# A helical minibinder against a fructose PTS subunit

The starting design was a largely helical minibinder of 63 residues that had no settled position on its target in the predicted complex. That target was a protein annotated as a PTS system, fructose subfamily IIC subunit, possibly a single domain of it.

Target sequence: MEGLIKMSLIDYINKDAIMIDVQETDKERLLSKMVERLNECGLLLSKDEAEHSIMAREKLMSTGVGNGIAIPHAKTDAVDKIVLTVATIKNGINYKSVDKKKVFIVFMLLAPKDSASENLKVLTTIAKILRDNSHFVEKLINTDKNEDIISLIAKEEMKL

Starting binder sequence: GLERELAREPWTDSQKQIARELVRRLEGEGDTDYTVRRARRFSNGDEIALFAIRYAFKEAAQL

This is the structural model for those sequences.
């Protein structure tokens, strides 16, 4: 079928920003490290604003959604396009998730304040591929290369 | 269940209906595109989406 090239989750991910097996045990330190890595990759207009926005949003309601997953997200002036990244924590981290279990995978989503419609689409797409999908979650946790994280996400999204 | 949790939210009937539909789409087959477009009409669409995601994940965890 002829059609438009649709944006997929991996189009928002910079491979170099992915963090495999982060060695943090504190939720806020983990989120700070992820923001720092995004900044080091040149993806942020302001590291401090991105960090503030993520932390402020997390305080309203924990983004630990269950099944080992957290989806920290914020609308912020710190980006001029949607930025998505991933961190894995093989031993898990205490994230105060809704199911009170550890988190092993974090998808961080930053979006410009004027991108509300695209931001919601990305957020719900992440949720759709991860919900009730422990096999996929386990594959991500056990992956050791950034490009393999990207391949796994792309393959799983194609099943939608 | 879902109605009990929705009753706690200070949302209009329209907002609650969007939340129900998002939960249904997240739990079943089909995409969320139409429902997401409808949620965008509300300034708190992000909160409605996160609610639906957290509920759908909690249901899958069965605890």
């Amino acid at each position: 079928m002829e059609g438009l090239i649709k944006m997929s989750l991996i189009d928002y991910i910079n491979k170099d920003a992915i963090m495999i097996d982060v060695q943090e045990t504190d939720k806020e330190r983990l989120l700070s490290k992820m923001v720092e890595r995004l900044n080091e990759c040149g993806l942020l207009l302001s590291k401090d604003e991105a960090e503030h926005s993520i932390m402020a949003r997390e305080k309203l309601m924990s983004t630990g959604v269950g099944n080992g997953i957290a989806i920290p997200h914020a609308k912020t002036d710190a980006v001029d396009k949607i930025v998505l990244t991933v961190a894995t924590i093989k031993n898990g981290i205490n994230y105060k998730s809704v199911d009170k279990k550890k988190v092993f995978i974090v998808f961080m989503l930053l979006a410009p304040k004027d991108s509300a419609s695209e931001n919601l689409k990305v957020l719900t797409t992440i949720a759709k591929i991860l919900r009730d999908n422990s096999h996929f979650v386990e594959k991500l946790i056990n992956t050791d290369k950034n490009e393999d994280i990207i391949s796994l996400i792309a393959k799983e999204e194609m099943k939608l | 269940g879902l109605e009990r949790e929705l009753a706690r939210e200070p949302w209009t009937d329209s907002q609650k209906q969007i939340a129900r539909e998002l939960v249904r789409r997240l739990e079943g087959e089909g995409d969320t595109d139409y429902t997401v477009r409808r949620a965008r009409r509300f300034s708190n669409g992000d909160e409605i989406a996160l609610f639906a995601i957290r509920y759908a994940f909690k249901e899958a965890a069965q605890l």

All structures and binding outcomes described here were computed, and none was measured. Each step made one or more replacements in the running best and was compared with it.

## 1. Position 27

E to D at position 27, in the binder's second helix, left the ranking about where it was. The shorter side chain kept the negative charge, and the binder still could not be placed reliably.

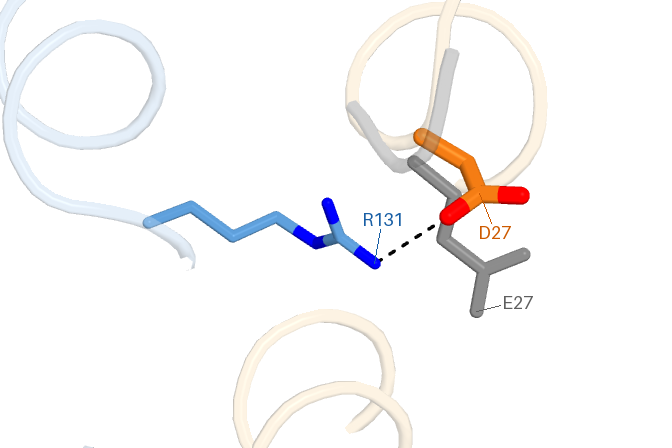
E to D at position 27, with the old side chain in gray, the new one in orange and target R131 in blue. Dashes in these pictures mark polar contacts in a single prediction; some don't hold up in repeat predictions, and the text doesn't count them.

## 2. Position 36

V to I at position 36, in the third helix, made no appreciable difference. A slightly larger branched side chain was not enough to settle the binder, so the start remained the running best.

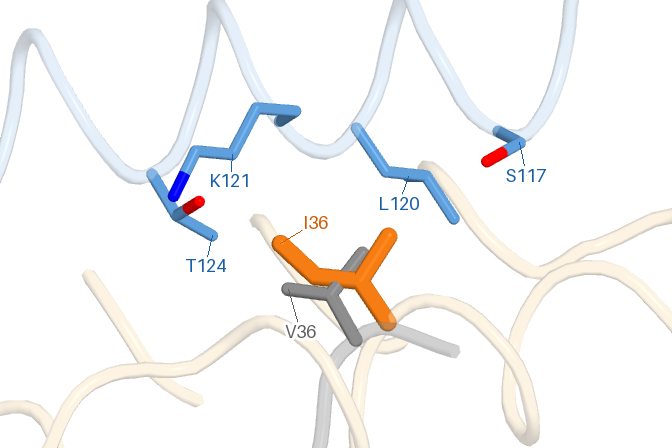
V to I at position 36, with target S117, L120, K121 and T124.

## 3. Positions 36, 40 and 46

This step combined V to I at position 36, R to A at position 40 and D to E at position 46. The design ranked far higher and became the running best.

The binder now docked in a defined way. Its I36 lay against target S117, L120 and K121, while A40, one turn along, met A116 and S117. From the fourth helix, E46 touched target K75 and L120 and hydrogen-bonded to N119. Removing the long arginine may have let the helices approach, but this step alone could not apportion the credit.

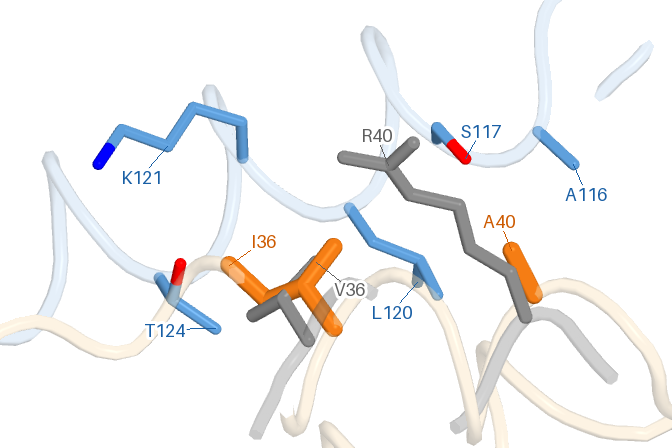
V to I at position 36 and R to A at position 40, with target A116, S117, L120 and K121.

## 4. Position 46

With E to Y at position 46, the modelled interface deteriorated sharply. Tyrosine kept the contacts with target K75 and L120 and the hydrogen bond to N119, and it also reached H73. The added contact evidently did not pay for the change, perhaps because a negative charge had been lost beside a basic patch.

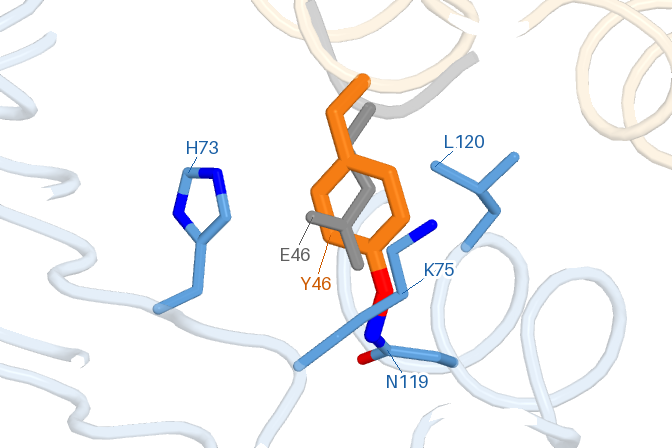
E to Y at position 46, with target H73, K75, N119 and L120.

## 5. Position 40

A to F at position 40 ranked far lower. Alanine had fitted closely against target A116 and S117, and with phenylalanine the binder lost its defined placement. There was probably no room for a ring between the helices.

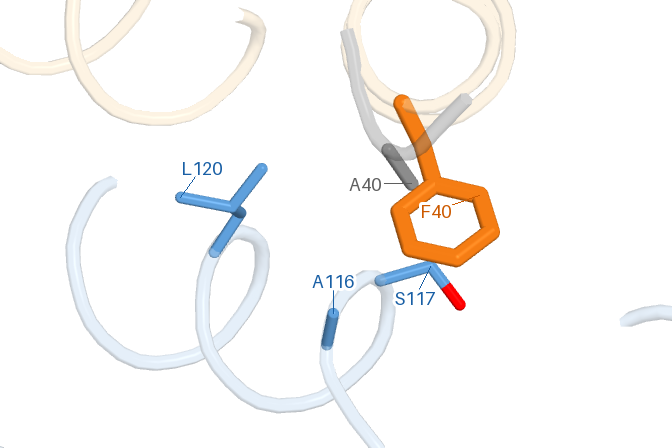
A to F at position 40, with target A116, S117 and L120.

## 6. Position 36

I to W at position 36 lowered the ranking. Tryptophan met target S117, L120 and K121, as isoleucine had. Elsewhere, binder L26 gained contact with target A127, and binder T32 a hydrogen bond to T124. These contacts did not explain the decline, although the broad ring may have fitted less well.

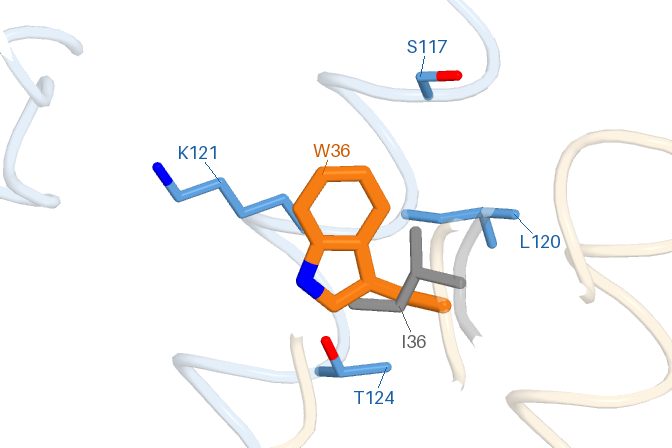
I to W at position 36, with target S117, L120, K121 and T124.

## 7. Position 40

The modelled interface deteriorated with A to L at position 40. Leucine reached target L120 as well as A116 and S117, and binder L26, T32 and D33 picked up contacts. However, binder I36 lost target S117, I53 lost V65, and E46 lost its hydrogen bond to N119. The extra bulk seemed to have shifted the binder on the surface.

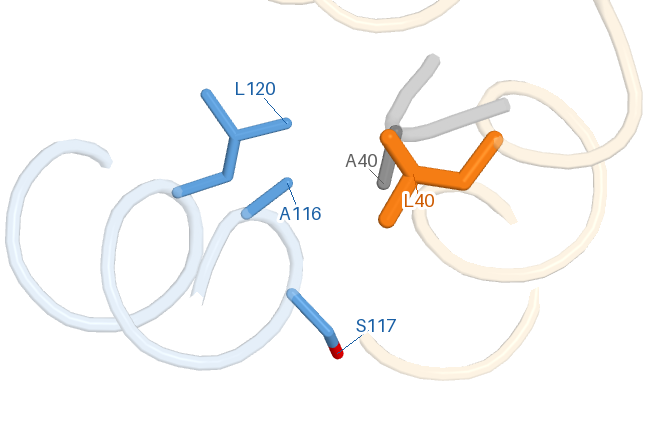
A to L at position 40, with target A116, S117 and L120.

## 8. Position 57

F to R at position 57, in the fourth helix, sent the design far down the ranking. Phenylalanine had nestled among target V65, N67, I69, A127, L130 and R131. Arginine kept V65 and L130 and hydrogen-bonded to the backbone of G66 and L130, while binder A56 and A60 lost their hold on R131. The polar bonds apparently could not substitute for a ring in this largely nonpolar pocket.

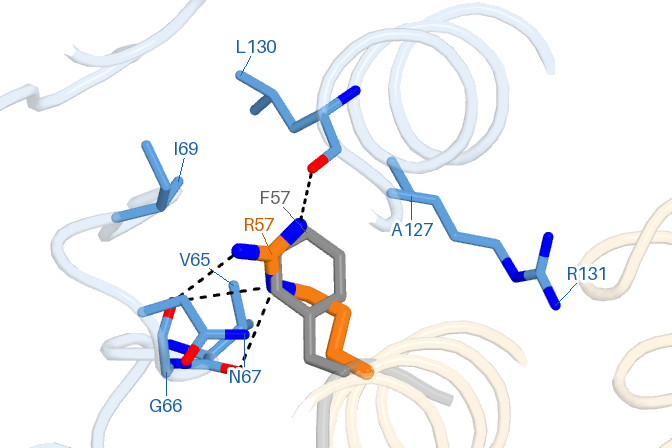
F to R at position 57, with target V65, G66, I69, A127, L130 and R131.

## 9. Position 40

A to K at position 40 ranked far below the running best. Alanine's close fit against target A116 and S117 gave way to an uncertain docking. Lysine is long and positive like the original arginine, and presumably posed the same difficulty.

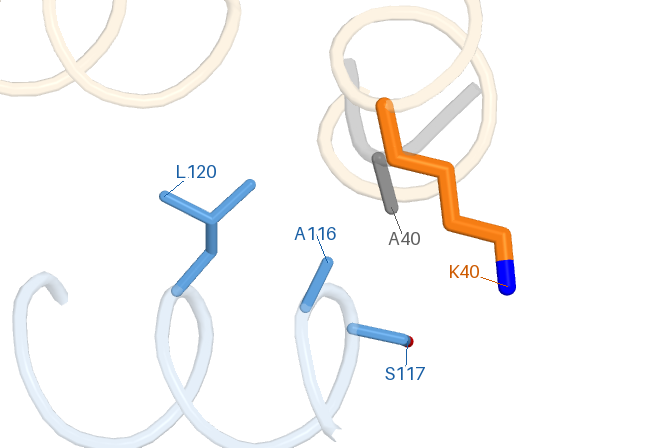
A to K at position 40, with target A116, S117 and L120.

## 10. Position 58

After K to R at position 58, the ranking held steady, and lysine was retained. Although next to binder F57 in the fourth helix, neither side chain made a lasting contact with the target.

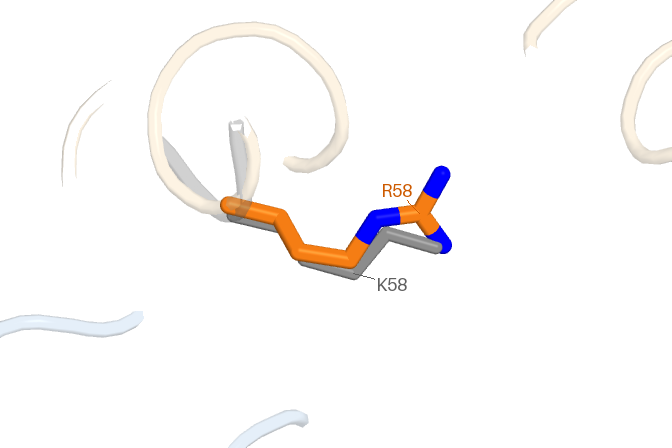
K to R at position 58, with no target residue near enough to draw.

## 11. Position 9

E to Y at position 9, in a binder loop, ranked about level and was not kept. Tyrosine reached target M61, whereas glutamate had had no consistent partner. This extra contact appeared to contribute little.

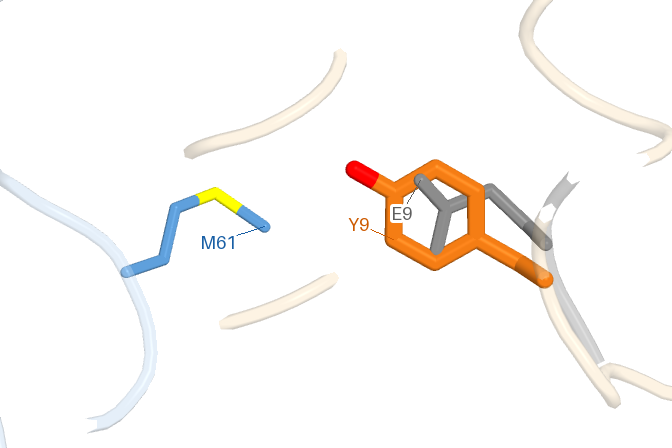
E to Y at position 9, with target M61.

## 12. Position 57

With F to W at position 57, the design ranked lower. Tryptophan preserved contact with target V65, N67, A127, L130 and R131 but lost I69. Aromatic character alone was insufficient, possibly because the larger ring could not seat itself as phenylalanine did.

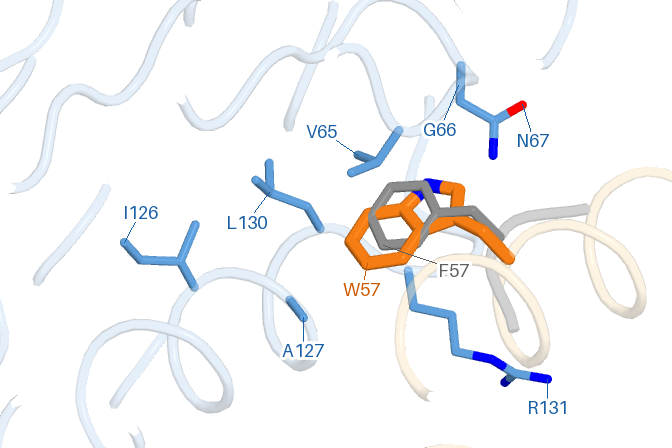
F to W at position 57, with target V65, N67, A127, L130 and R131.

## 13. Position 46

E to D at position 46 improved the modelled interface and was carried forward. Aspartate exchanged the contacts with target K75, N119 and L120 for a salt bridge to target R57, and binder L50 gained contact with T63. The shorter acid seemed better placed to pair with that arginine.

This restored the starting residue, leaving only I36 and A40 changed. Since I36 alone had been neutral, the large gain in step 3 could now be traced to A40, at least with I36 present.

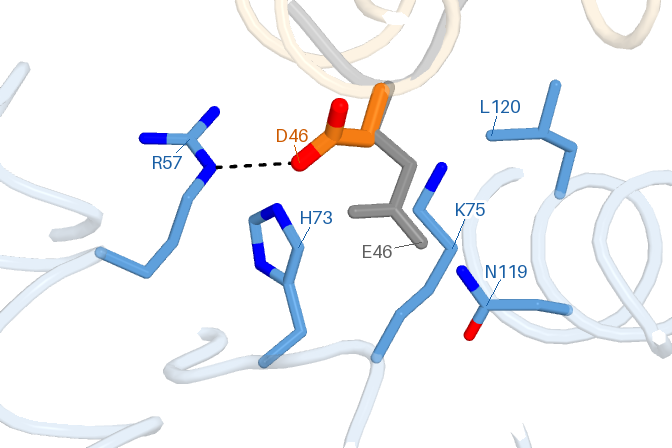
E to D at position 46, with target R57, H73, K75, N119 and L120.

## 14. Positions 27, 39 and 57

E to Q at position 27, A to Q at position 39 and F to A at position 57 together ranked far lower. Binder E27 had rested on target R131, A39 had grazed L120, and F57 had occupied its pocket. Afterwards, the binder had no reliable placement. Emptying that pocket was a likely cause, given steps 8 and 12, but the replacements were not separated.

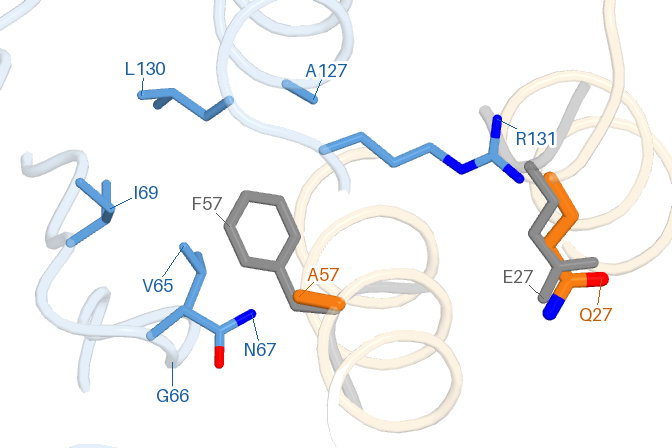
F to A at position 57 and E to Q at position 27, with target V65, A127, L130 and R131.

## 15. Position 43

S to E at position 43 had little effect on the ranking, so serine stayed. From the loop between the third and fourth helices, either residue only brushed target K75. The nearby opposite charges did not form a salt bridge.

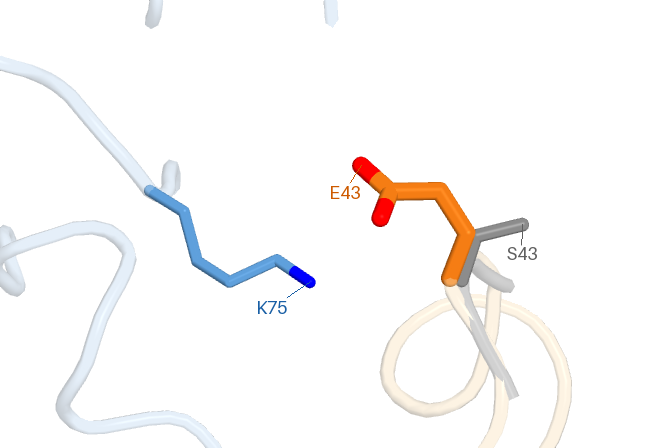
S to E at position 43, with target K75.

## 16. Position 25

R to V at position 25, in the second helix, ranked higher and gave a new running best. Both residues made only glancing contact with target K128, and the changes lay around them. Binder T32 gained a hydrogen bond to K128 as the G30 backbone lost its own, while binder E27 and A56 lost their interactions with target R131. Removing a positive charge near K128 may have helped, though the contacts gave no clear explanation.

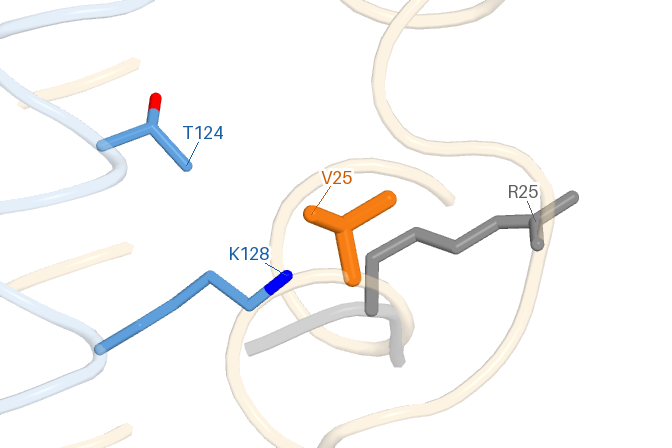
R to V at position 25, with target T124 and K128.

## 17. Position 56

The ranking was essentially unchanged by A to V at position 56, which was not adopted. Alanine, in the fourth helix, had scarcely reached target R131, and valine found no steady partner. Binder D46 gained contact with target H73 without evident benefit.

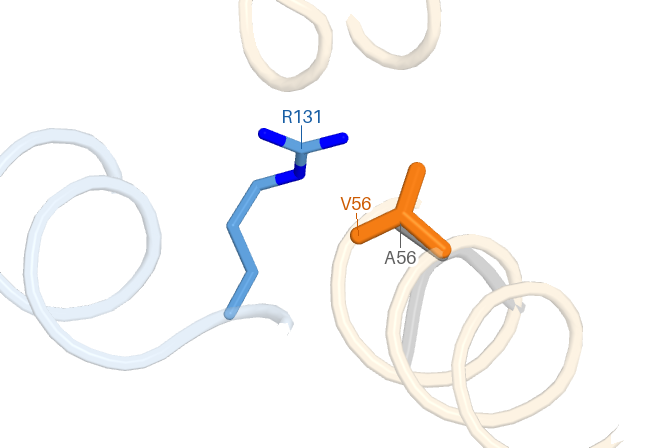
A to V at position 56, with target R131.

## 18. Position 46

D to Y at position 46 made the modelled interface deteriorate severely. Tyrosine lay against target H73, K75, N119 and L120 and hydrogen-bonded to N119, but aspartate's salt bridge to target R57 was gone. Binder E47 took over that pairing, and L50 lost target T63. As in step 4, a bulky neutral ring seemed a poor substitute for an acid here.

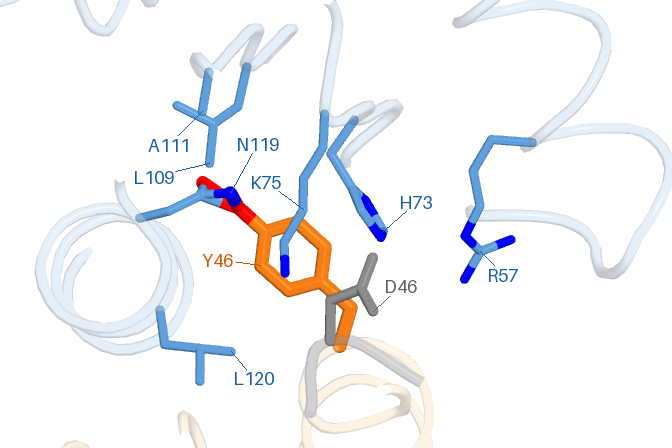
D to Y at position 46, with target R57, H73, K75, N119 and L120.

## The best design and what the predictions favored

The best design came from step 16 and ranked far higher than the start. It carried R to V at position 25, V to I at position 36 and R to A at position 40.

Final binder sequence: GLERELAREPWTDSQKQIARELVRVLEGEGDTDYTIRRAARFSNGDEIALFAIRYAFKEAAQL

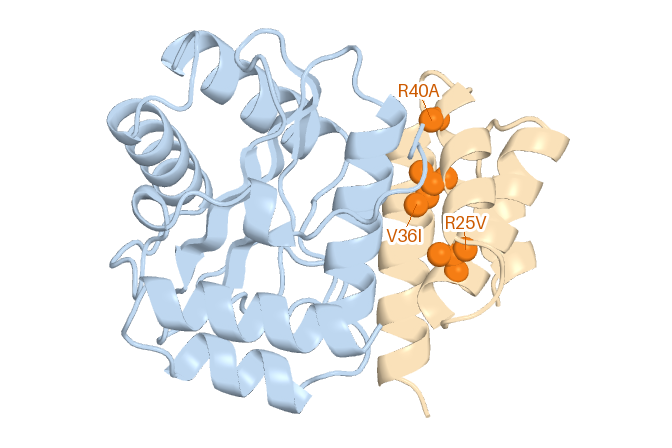
The final complex, with the target in pale blue, the binder in pale orange and side chains that differ from the start as orange spheres.

The binder's fourth helix carried much of the predicted interface. L50 met target M61, T63 and H73, I53 met V65, L123 and A127, and F57 filled the pocket bounded by V65, I69 and L130. R54 lay along target M61, V65 and V98 and bonded to the S62 backbone, while A60 touched R131 and D132.

On the third helix, I36 and A40 sat against the target helix around S117, supported by a T32 hydrogen bond to target K128 and a D33 salt bridge to K121. From the second helix, L26 touched target T124 and A127 and bonded through its backbone to R131. Of these binder positions, only 36, 40, 46 and 57 were varied.

The predictions favored a very small side chain at position 40, isoleucine over tryptophan at 36, a short acid at 46 to pair with target R57, and phenylalanine at 57. At the edge, they preferred valine to arginine at 25. They disfavored bulk or a long positive side chain at 40, tyrosine at 46, and arginine or a larger ring at 57, even where such replacements added contacts.